The target is a STAS domain-containing protein from Planctomycetaceae.

Target sequence: MTVQQGGILQVYHVGPLCVAGFGGRDILDTFSVKDIRDELLELVRDHDCETLALDLTGVKLIPSGMLGLLASMRDLDIEIHLYNPSDDIRDVLEITKLNQFMQLHDVEIPY

Starting nanobody sequence: QWQLVESGGGLVQAGGSLRLSCTASGFTVGDNVMGWYRQTAGNEREWVAFIFSGNVTIYADSVKGRFTISRDNAKNTVYLQMNSLKPEDTAVYYCAALISDYGENSRYHLYWGQGTPVTVSS

This is the structural model for those sequences.
């Protein structure tokens, strides 16, 4: 079941495991980092999230300002899983050392 | 055009401290990943620290506990406070910025300053 929250995230599941994506859209350049941050924080806080799975299918880049939000999830004891990251996203995660704190997956996600 | 200008390098005795500054133009330091690298002659640049938006910081093991990265968004400036300096810290220090470019060919760019030399004498 998909639950849309705030217009940026497409939420597939909530609870200790939150699953969300962007609907296969390359839209992160059209929103401010603050708006993206607010939606993600609302999702993880409202549902006592322990694991956040983000579907990055269709997303070419994560805004560099958003990388800090993902890094901060470790400080909140939230485990991060990223699905279908682009090659550029994989590269930036290596460059910034964030790949050491996240699980990356290459699987087709039906939605 | 994006620019990064480092300052604050110099000669210091072992056990001493220096504060490096990096002022950015063309983009906002608070919205981007900023960092410091260093390079000794004949070697590749070595990562030192990153600061992310929201003030999350990470450090290389060799400097953890001695160096602190910070920023002042009003001055668009990133700092590296270097304490308990060792001769092994002698290097040219480079400010770096990781910027998302959503143009015709969306990609990340890693930008560098000119470098500021630091010499730690024994």
């Amino acid at each position: 079941m998909t639950v849309q929250q705030g217009g940026i995230l497409q939420v597939y599941h909530v609870g200790p495991l939150c699953v969300a994506g962007f609907g296969g859209r390359d839209i992160l350049d059209t929103f401010s980092v603050k708006d993206i941050r607010d939606e993600l924080l609302e999702l993880v806080r409202d549902h006592d999230c322990e694991t956040l799975a983000l579907d990055l299918t269709g997303v070419k880049l994560i805004p560099s300002g958003m990388l800090g939000l993902l890094a901060s999830m470790r400080d909140l004891d939230i485990e991060i899983h990223l699905y279908n990251p682009s090659d550029d996203i994989r590269d930036v995660l290596e460059i910034t050392k964030l790949n050491q704190f996240m699980q990356l997956h290459d699987v087709e996600i039906p939605y | 055009q994006w620019q990064l200008v480092e300052s604050g390098g110099g000669l210091v005795q072992a056990g001493g401290s220096l504060r490096l500054s990096c002022t950015a133009s063309g983009f906002t330091v608070g919205d981007n990943v900023m960092g410091w690298y260093r390079q000794t002659a004949g070697n590749e640049r070595e990562w030192v620290a990153f600061i992310f938006s929201g003030n999350v910081t990470i450090y290389a093991d060799s400097v953890k506990g001695r160096f602190t990265i910070s920023r002042d968004n009003a001055k668009n400036t990133v700092y590296l406070q270097m304490n308990s300096l060792k001769p092994e810290d002698t290097a040219v220090y480079y400010c770096a910025a990781l910027i998302s470019d959503y143009g015709e060919n969306s990609r990340y760019h890693l930008y560098w300053g000119q470098g500021t030399p630091v010499t730690v004498s024994s």

All structures and outcomes below come from a structure prediction model, and none has been tested by experiment.

## Mutant 1: S53Y/V56N

In the starting nanobody, the first parent, CDR2 residue S53 rests on target G65 and hydrogen-bonds to its backbone, while V56 touches target S72. S53Y/V56N scores below the parent. Y53 reaches target R37, G68, L69 and S72, and N56 adds a hydrogen bond to target D75, but binder F50 and F52 lose some of their packing. The bulky tyrosine may shift the loop, although the two edits cannot be separated.

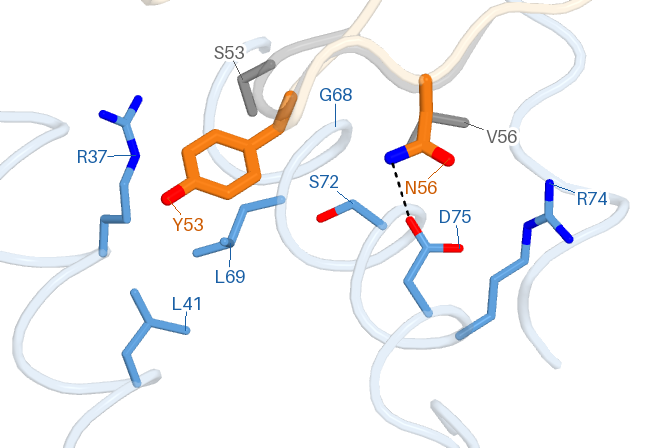
S53Y/V56N near target R37, S72 and D75, with the parent overlaid on the new pose (old side chains gray, new ones orange, target residues blue). In every panel, a dashed line is a polar contact in that particular model; the description keeps to bonds found in a majority of the models.

## Mutant 2: G54E/G103Y/S106R

G54 in CDR2 and G103 in CDR3 make no lasting contact, whereas S106 lies against target K60 and L61. G54E/G103Y/S106R comes out ahead in the prediction and becomes the parent. E54 forms a salt bridge with target R37, R106 adds one with target D26, and the unedited binder R107 pairs with target D88. Y103 has no stable partner, so complementary charge is a plausible explanation.

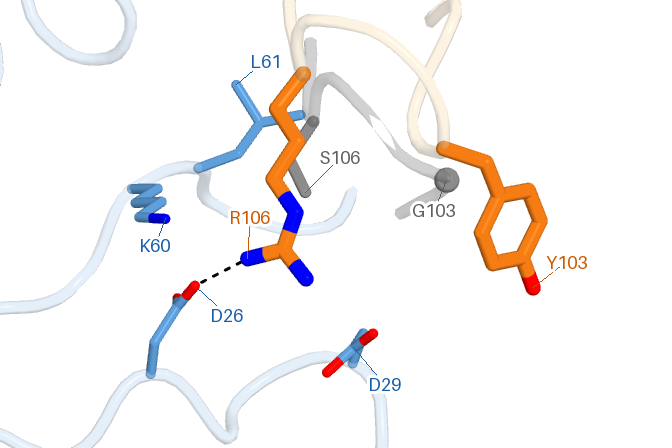
S106R and G103Y with target D26, D29, K60 and L61.

## Mutant 3: E54A/S100I/H109P

E54A/S100I/H109P replaces the partner of target R37, a serine that grazes target L61, and a histidine without stable contacts. The mutant scores far below the parent. I100 meets target P63 and S64, but A54 and P109 engage nothing, and the salt bridges to target R37 and D88 disappear. Lost charge pairs, a nonpolar group beside target S64 and a proline constraining CDR3 could all contribute.

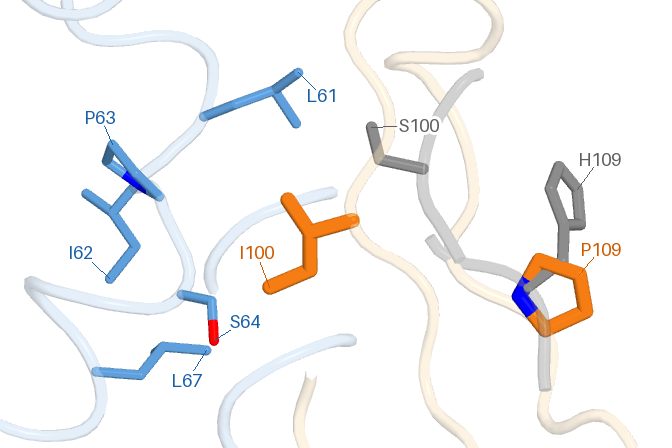
S100I and H109P with target L61 to S64 and L67.

## Mutant 4: D31N/V56L/Y108V

The backbone of CDR1 residue D31 hydrogen-bonds to target S64, and V56 touches target A71 and S72. Y108 lies against target L61 and V92 and bonds to the target backbone at I62 and S64. D31N/V56L/Y108V falls far behind in the prediction. No reliable binding pose emerges, so new contacts cannot be assigned. Loss of the well-connected tyrosine is the likeliest cause, though it is not isolated.

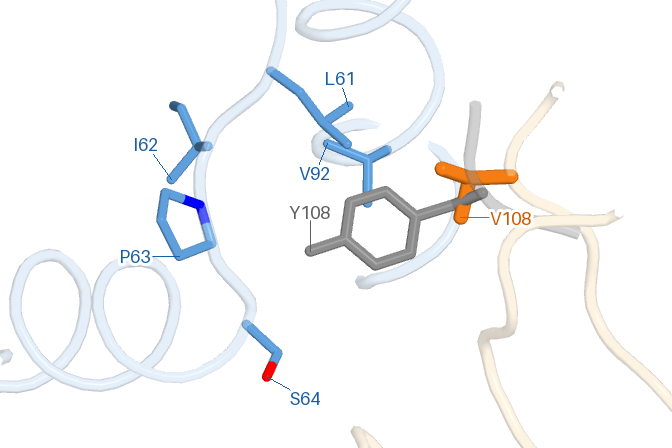
Y108V overlaid on the parent's pose, with target L61, I62, S64 and V92.

## Mutant 5: G30D/S100D

G30D/S100D alters a CDR1 glycine with no stable partner and the CDR3 serine that brushes target L61. It scores above the parent and is carried forward. D100 hydrogen-bonds to both the backbone and side chain of target S64, while D30 stays free. A carboxylate suits the exposed backbone NH groups at the start of a helix, making S100D the more likely contributor.

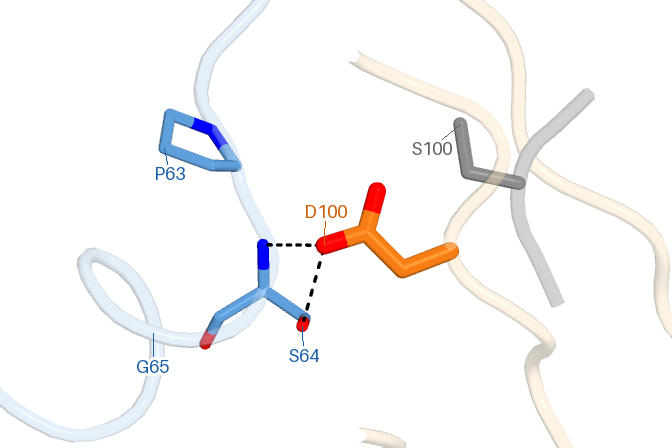
S100D beside target P63, S64 and G65, with the parent overlaid on the new pose.

## Mutant 6: L98V/Y108W

Binder L98 touches target I95, while Y108 sits among target L61, P63, S64, L67 and V92 and bonds to the target backbone from I62 to S64. L98V/Y108W comes out behind. V98 contacts target I95 and T96, but W108 keeps only target L61 and V92 and loses the backbone bonds. Tryptophan probably cannot reproduce the hydrogen bonding of the tyrosine hydroxyl.

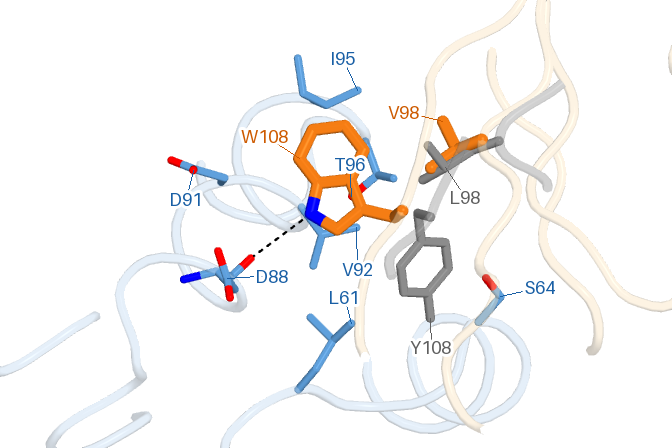
Y108W and L98V with target L61, V92, I95 and T96.

## Mutant 7: F52L/Y102W

F52 covers target L67, G68, T96 and L98. Y102 contacts target L28, D29 and L61 to P63, with a hydrogen bond to the D29 backbone. The prediction puts F52L/Y102W far behind the parent. L52 retains only target G68, whereas W102 keeps most of the packing but not the bond. This suggests that leucine is too small for the hydrophobic patch, although the tryptophan may share responsibility.

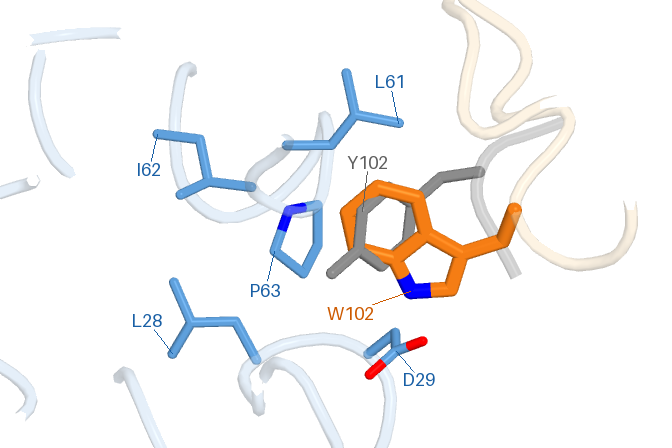
Y102W with target L28, D29 and L61 to P63.

## Mutant 8: V29I/N32K/N105R

V29I/N32K/N105R changes two CDR1 residues and one in CDR3, none in sustained contact with the target. The mutant scores about level with the parent, which is retained. The new side chains also find no partners, which may explain why they are tolerated.

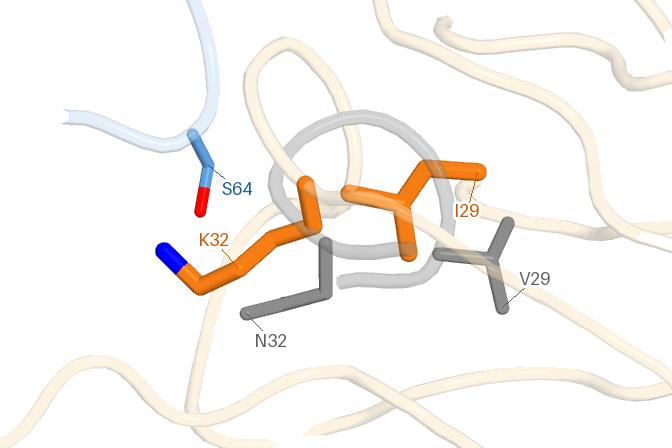
N32K and V29I with target S64.

## Mutant 9: N105R

N105R is now made alone, again replacing an asparagine without stable contacts. It scores below the parent, even though R105 forms salt bridges with target D26 and D29. Binder R106 already serves both aspartates, so a second arginine may add little, while binder F50 and L98 lose touch with target I95. The contacts do not explain why the arginine behaves differently in mutant 8.

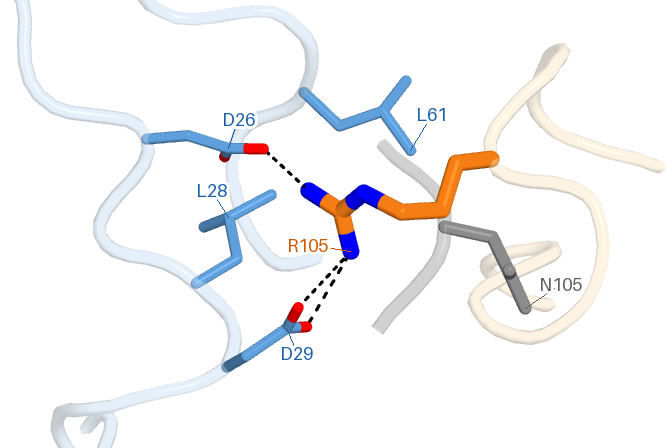
N105R near target D26 and D29, with the parent overlaid on the new pose.

## Mutant 10: Y103F/R106T

In the parent, Y103 lies against target D29 and P63, and R106 pairs with target D26 and D29. Y103F/R106T comes out behind in the prediction. F103 holds no stable contact, and T106 only skims target L61. Losing the positive charge beside this acidic patch is a likely cost, possibly compounded by the loss of the tyrosine's packing.

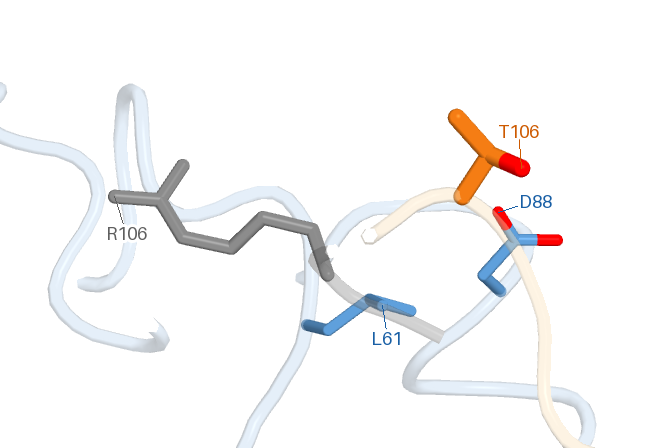
R106T with target L61 and D88, with the parent overlaid on the new pose.

## Mutant 11: I58Q/Y103F

I58Q/Y103F replaces a CDR2 isoleucine touching target K97 and F101, along with the tyrosine on target D29 and P63. This pair scores below the parent. Q58 stays on target K97 and bonds to its backbone but leaves F101, and binder F103 again disengages. The added hydrogen bond apparently does not repay the lost packing.

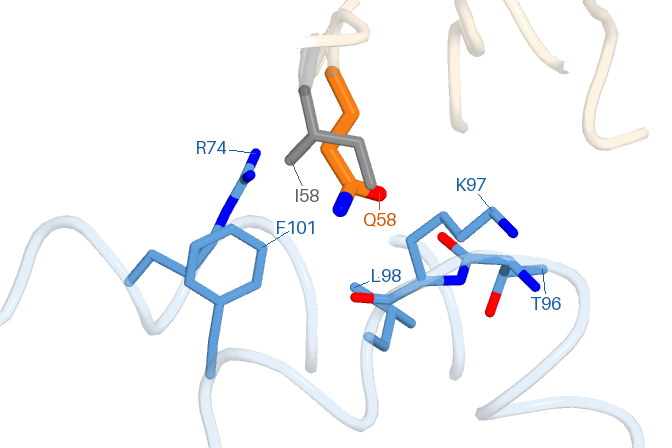
I58Q with target R74, K97 and F101.

## Mutant 12: I58Q/Y103M

I58Q/Y103M edits the same two residues, with the same original contacts, using methionine at 103. It too comes out behind. Q58 repeats its exchange of target F101 for a backbone bond, and M103 finds no lasting partner. Neither replacement preserves the contacts of Y103, but the shared I58Q could account for both results.

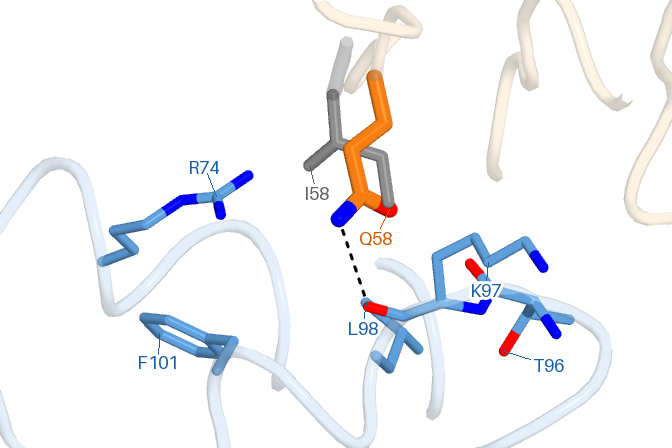
I58Q beside target T96 to L98 and F101.

## Mutant 13: D100I

D100I replaces the aspartate that hydrogen-bonds to the backbone and side chain of target S64. The mutant scores below the parent. I100 rests on target P63 and S64 without either bond. As a single edit, it supports the inference that this site favors a hydrogen-bond acceptor over nonpolar bulk.

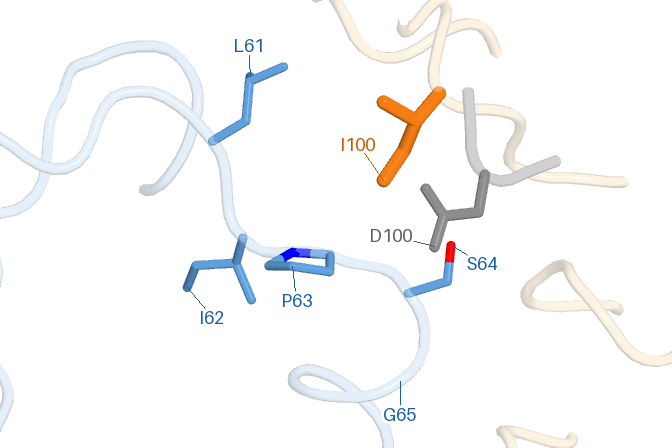
D100I with target L61 to G65.

## Mutant 14: Y102M

Y102M removes the ring that spans target L28, D29 and L61 to P63 and bonds to the D29 backbone. The prediction is essentially unchanged, and the parent stays. M102 keeps all of that packing except target I62, but loses the hydrogen bond. Hydrophobic coverage thus seems to matter more here than the bond or the ring.

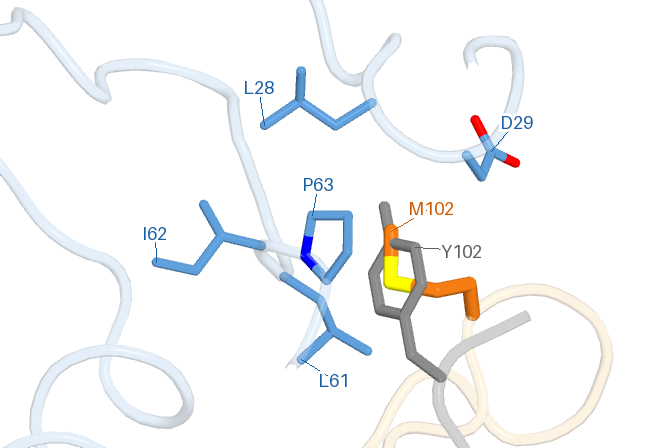
Y102M with target L28, D29, L61 and P63.

## Mutant 15: F50V/D100E

CDR2 residue F50 lies across target I95, T96 and K97, and D100 bonds to target S64. With F50V/D100E, the design falls behind the parent. V50 reaches only target T96, while E100 preserves the hydrogen bonds to target S64. Either the reduced packing or the longer acid could be responsible, and the nearby binder Y102 and Y103 also lose contacts.

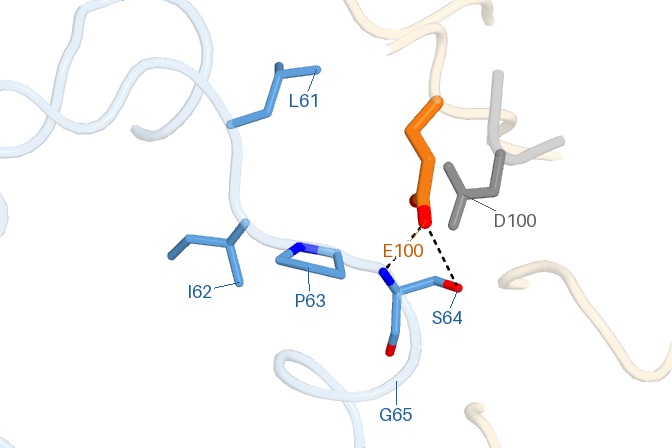
D100E with target L61 to G65.

## Mutant 16: V29I/N32K/I99G

V29I/N32K/I99G combines the CDR1 edits of mutant 8 with one at CDR3 residue I99, all at positions lacking stable contacts. It scores about the same as the parent and is not adopted. K32 just grazes target S64, while I29 and G99 remain unengaged, so these side chains appear peripheral to the interface.

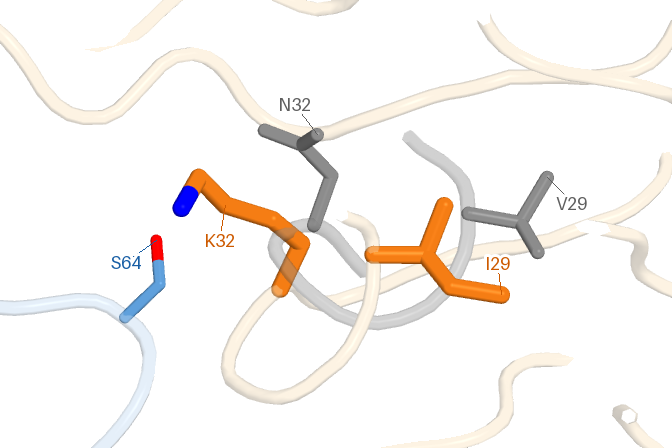
N32K and V29I shown with target S64.

## Mutant 17: F50N

F50N puts a small amide in place of the ring on target I95, T96 and K97. The mutant comes out ahead in the prediction and becomes the parent. N50 hydrogen-bonds to the backbone of target T96, and binder framework residue Y37 gains a bond to the backbone of target I95. Exposed carbonyls here probably suit polar partners, which neither phenylalanine nor valine supplies. The salt bridge between binder E54 and target R37 is lost, suggesting that it is dispensable.

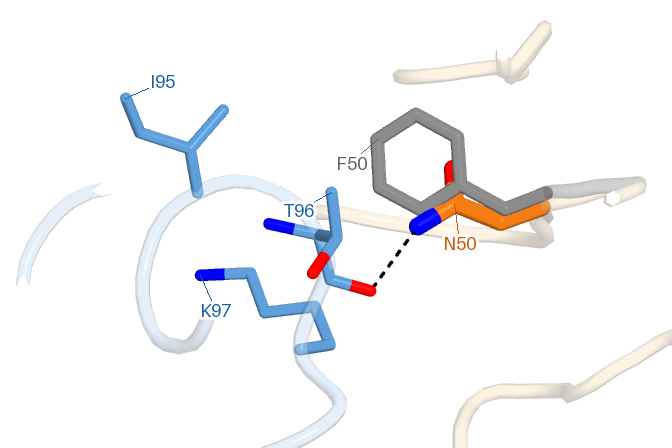
F50N with target I95, T96 and K97.

## Mutant 18: D100I

D100I is repeated in the new parent, where D100 still bonds to target S64. This time it scores far below. I100 touches only target P63, and the bond from the binder T57 backbone to target R74 also goes. The missing acceptor is again the probable cause, and the loss of even the packing on target S64 may contribute to the larger penalty.

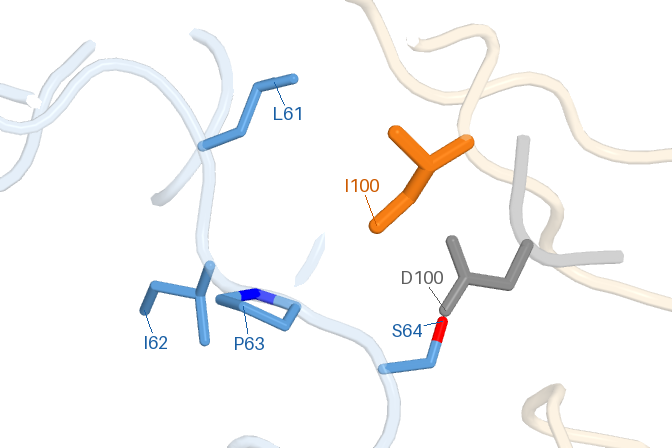
D100I beside target L61 to S64.

## Mutant 19: V33I/N50F/R106S

V33 in CDR1 touches target T96, N50 bonds to that residue's backbone, and R106 pairs with target D26 and D29. V33I/N50F/R106S comes out behind the parent. I33 contacts target S64 instead, F50 recovers its old packing as the N50 and Y37 bonds vanish, and S106 merely brushes target L61. The lost polar contacts are a likely reason, consistent with mutants 10 and 17.

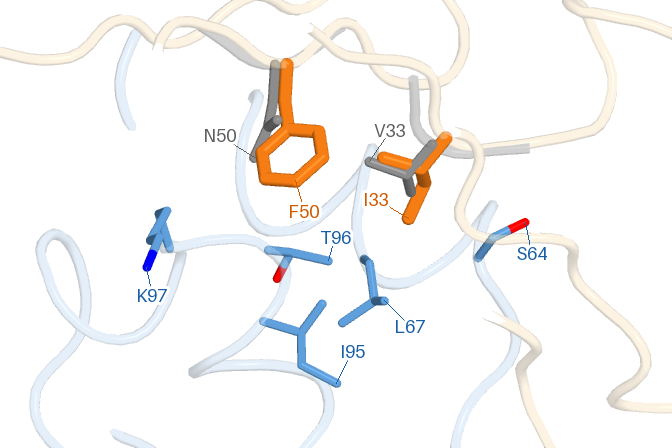
N50F and V33I with target S64, L67 and I95 to K97.

## The final design

The best design is mutant 17, which carries G30D/F50N/G54E/S100D/G103Y/S106R. It scores far above the starting nanobody, and its interface is predicted with confidence.

Final sequence: QWQLVESGGGLVQAGGSLRLSCTASGFTVDDNVMGWYRQTAGNEREWVANIFSENVTIYADSVKGRFTISRDNAKNTVYLQMNSLKPEDTAVYYCAALIDDYYENRRYHLYWGQGTPVTVSS

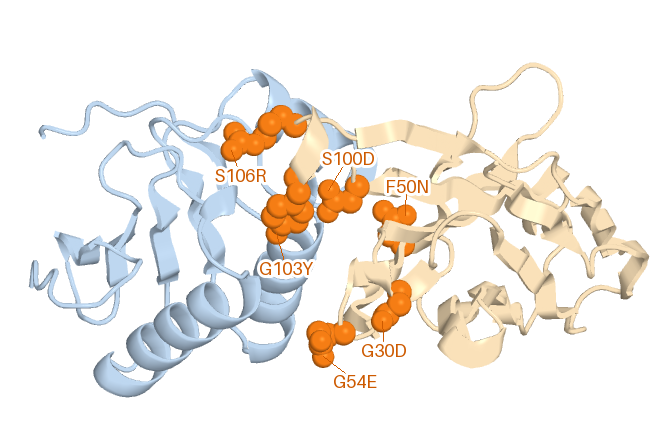
The final complex, with the target pale blue, the binder pale orange and side chains that differ from the start as orange spheres.

In CDR3, the predictions favor side chains that hydrogen-bond to the target backbone from I62 to S64: aspartate at binder position 100 and tyrosine at 108. They also favor arginine at 106, facing target D26 and D29, and tyrosine at 103, while 102 accepts tyrosine or methionine. In CDR2, they favor asparagine at 50 for the target T96 backbone, phenylalanine at 52 for the patch around target L67 and L98, and isoleucine at 58 beside target F101. The preferences at 50, 100 and 102 rest on single edits, whereas the others are inferred from combinations.

The predictions argue against isoleucine at 100 and, less directly, against replacing Y108, shrinking F52, enlarging S53 or removing the charge at 106. Binder positions 29, 32 and 99 tolerate the edits tried without benefit. Added polar contacts, as with N105R or I58Q, are not favored in themselves, and each has to be weighed against the packing lost alongside it.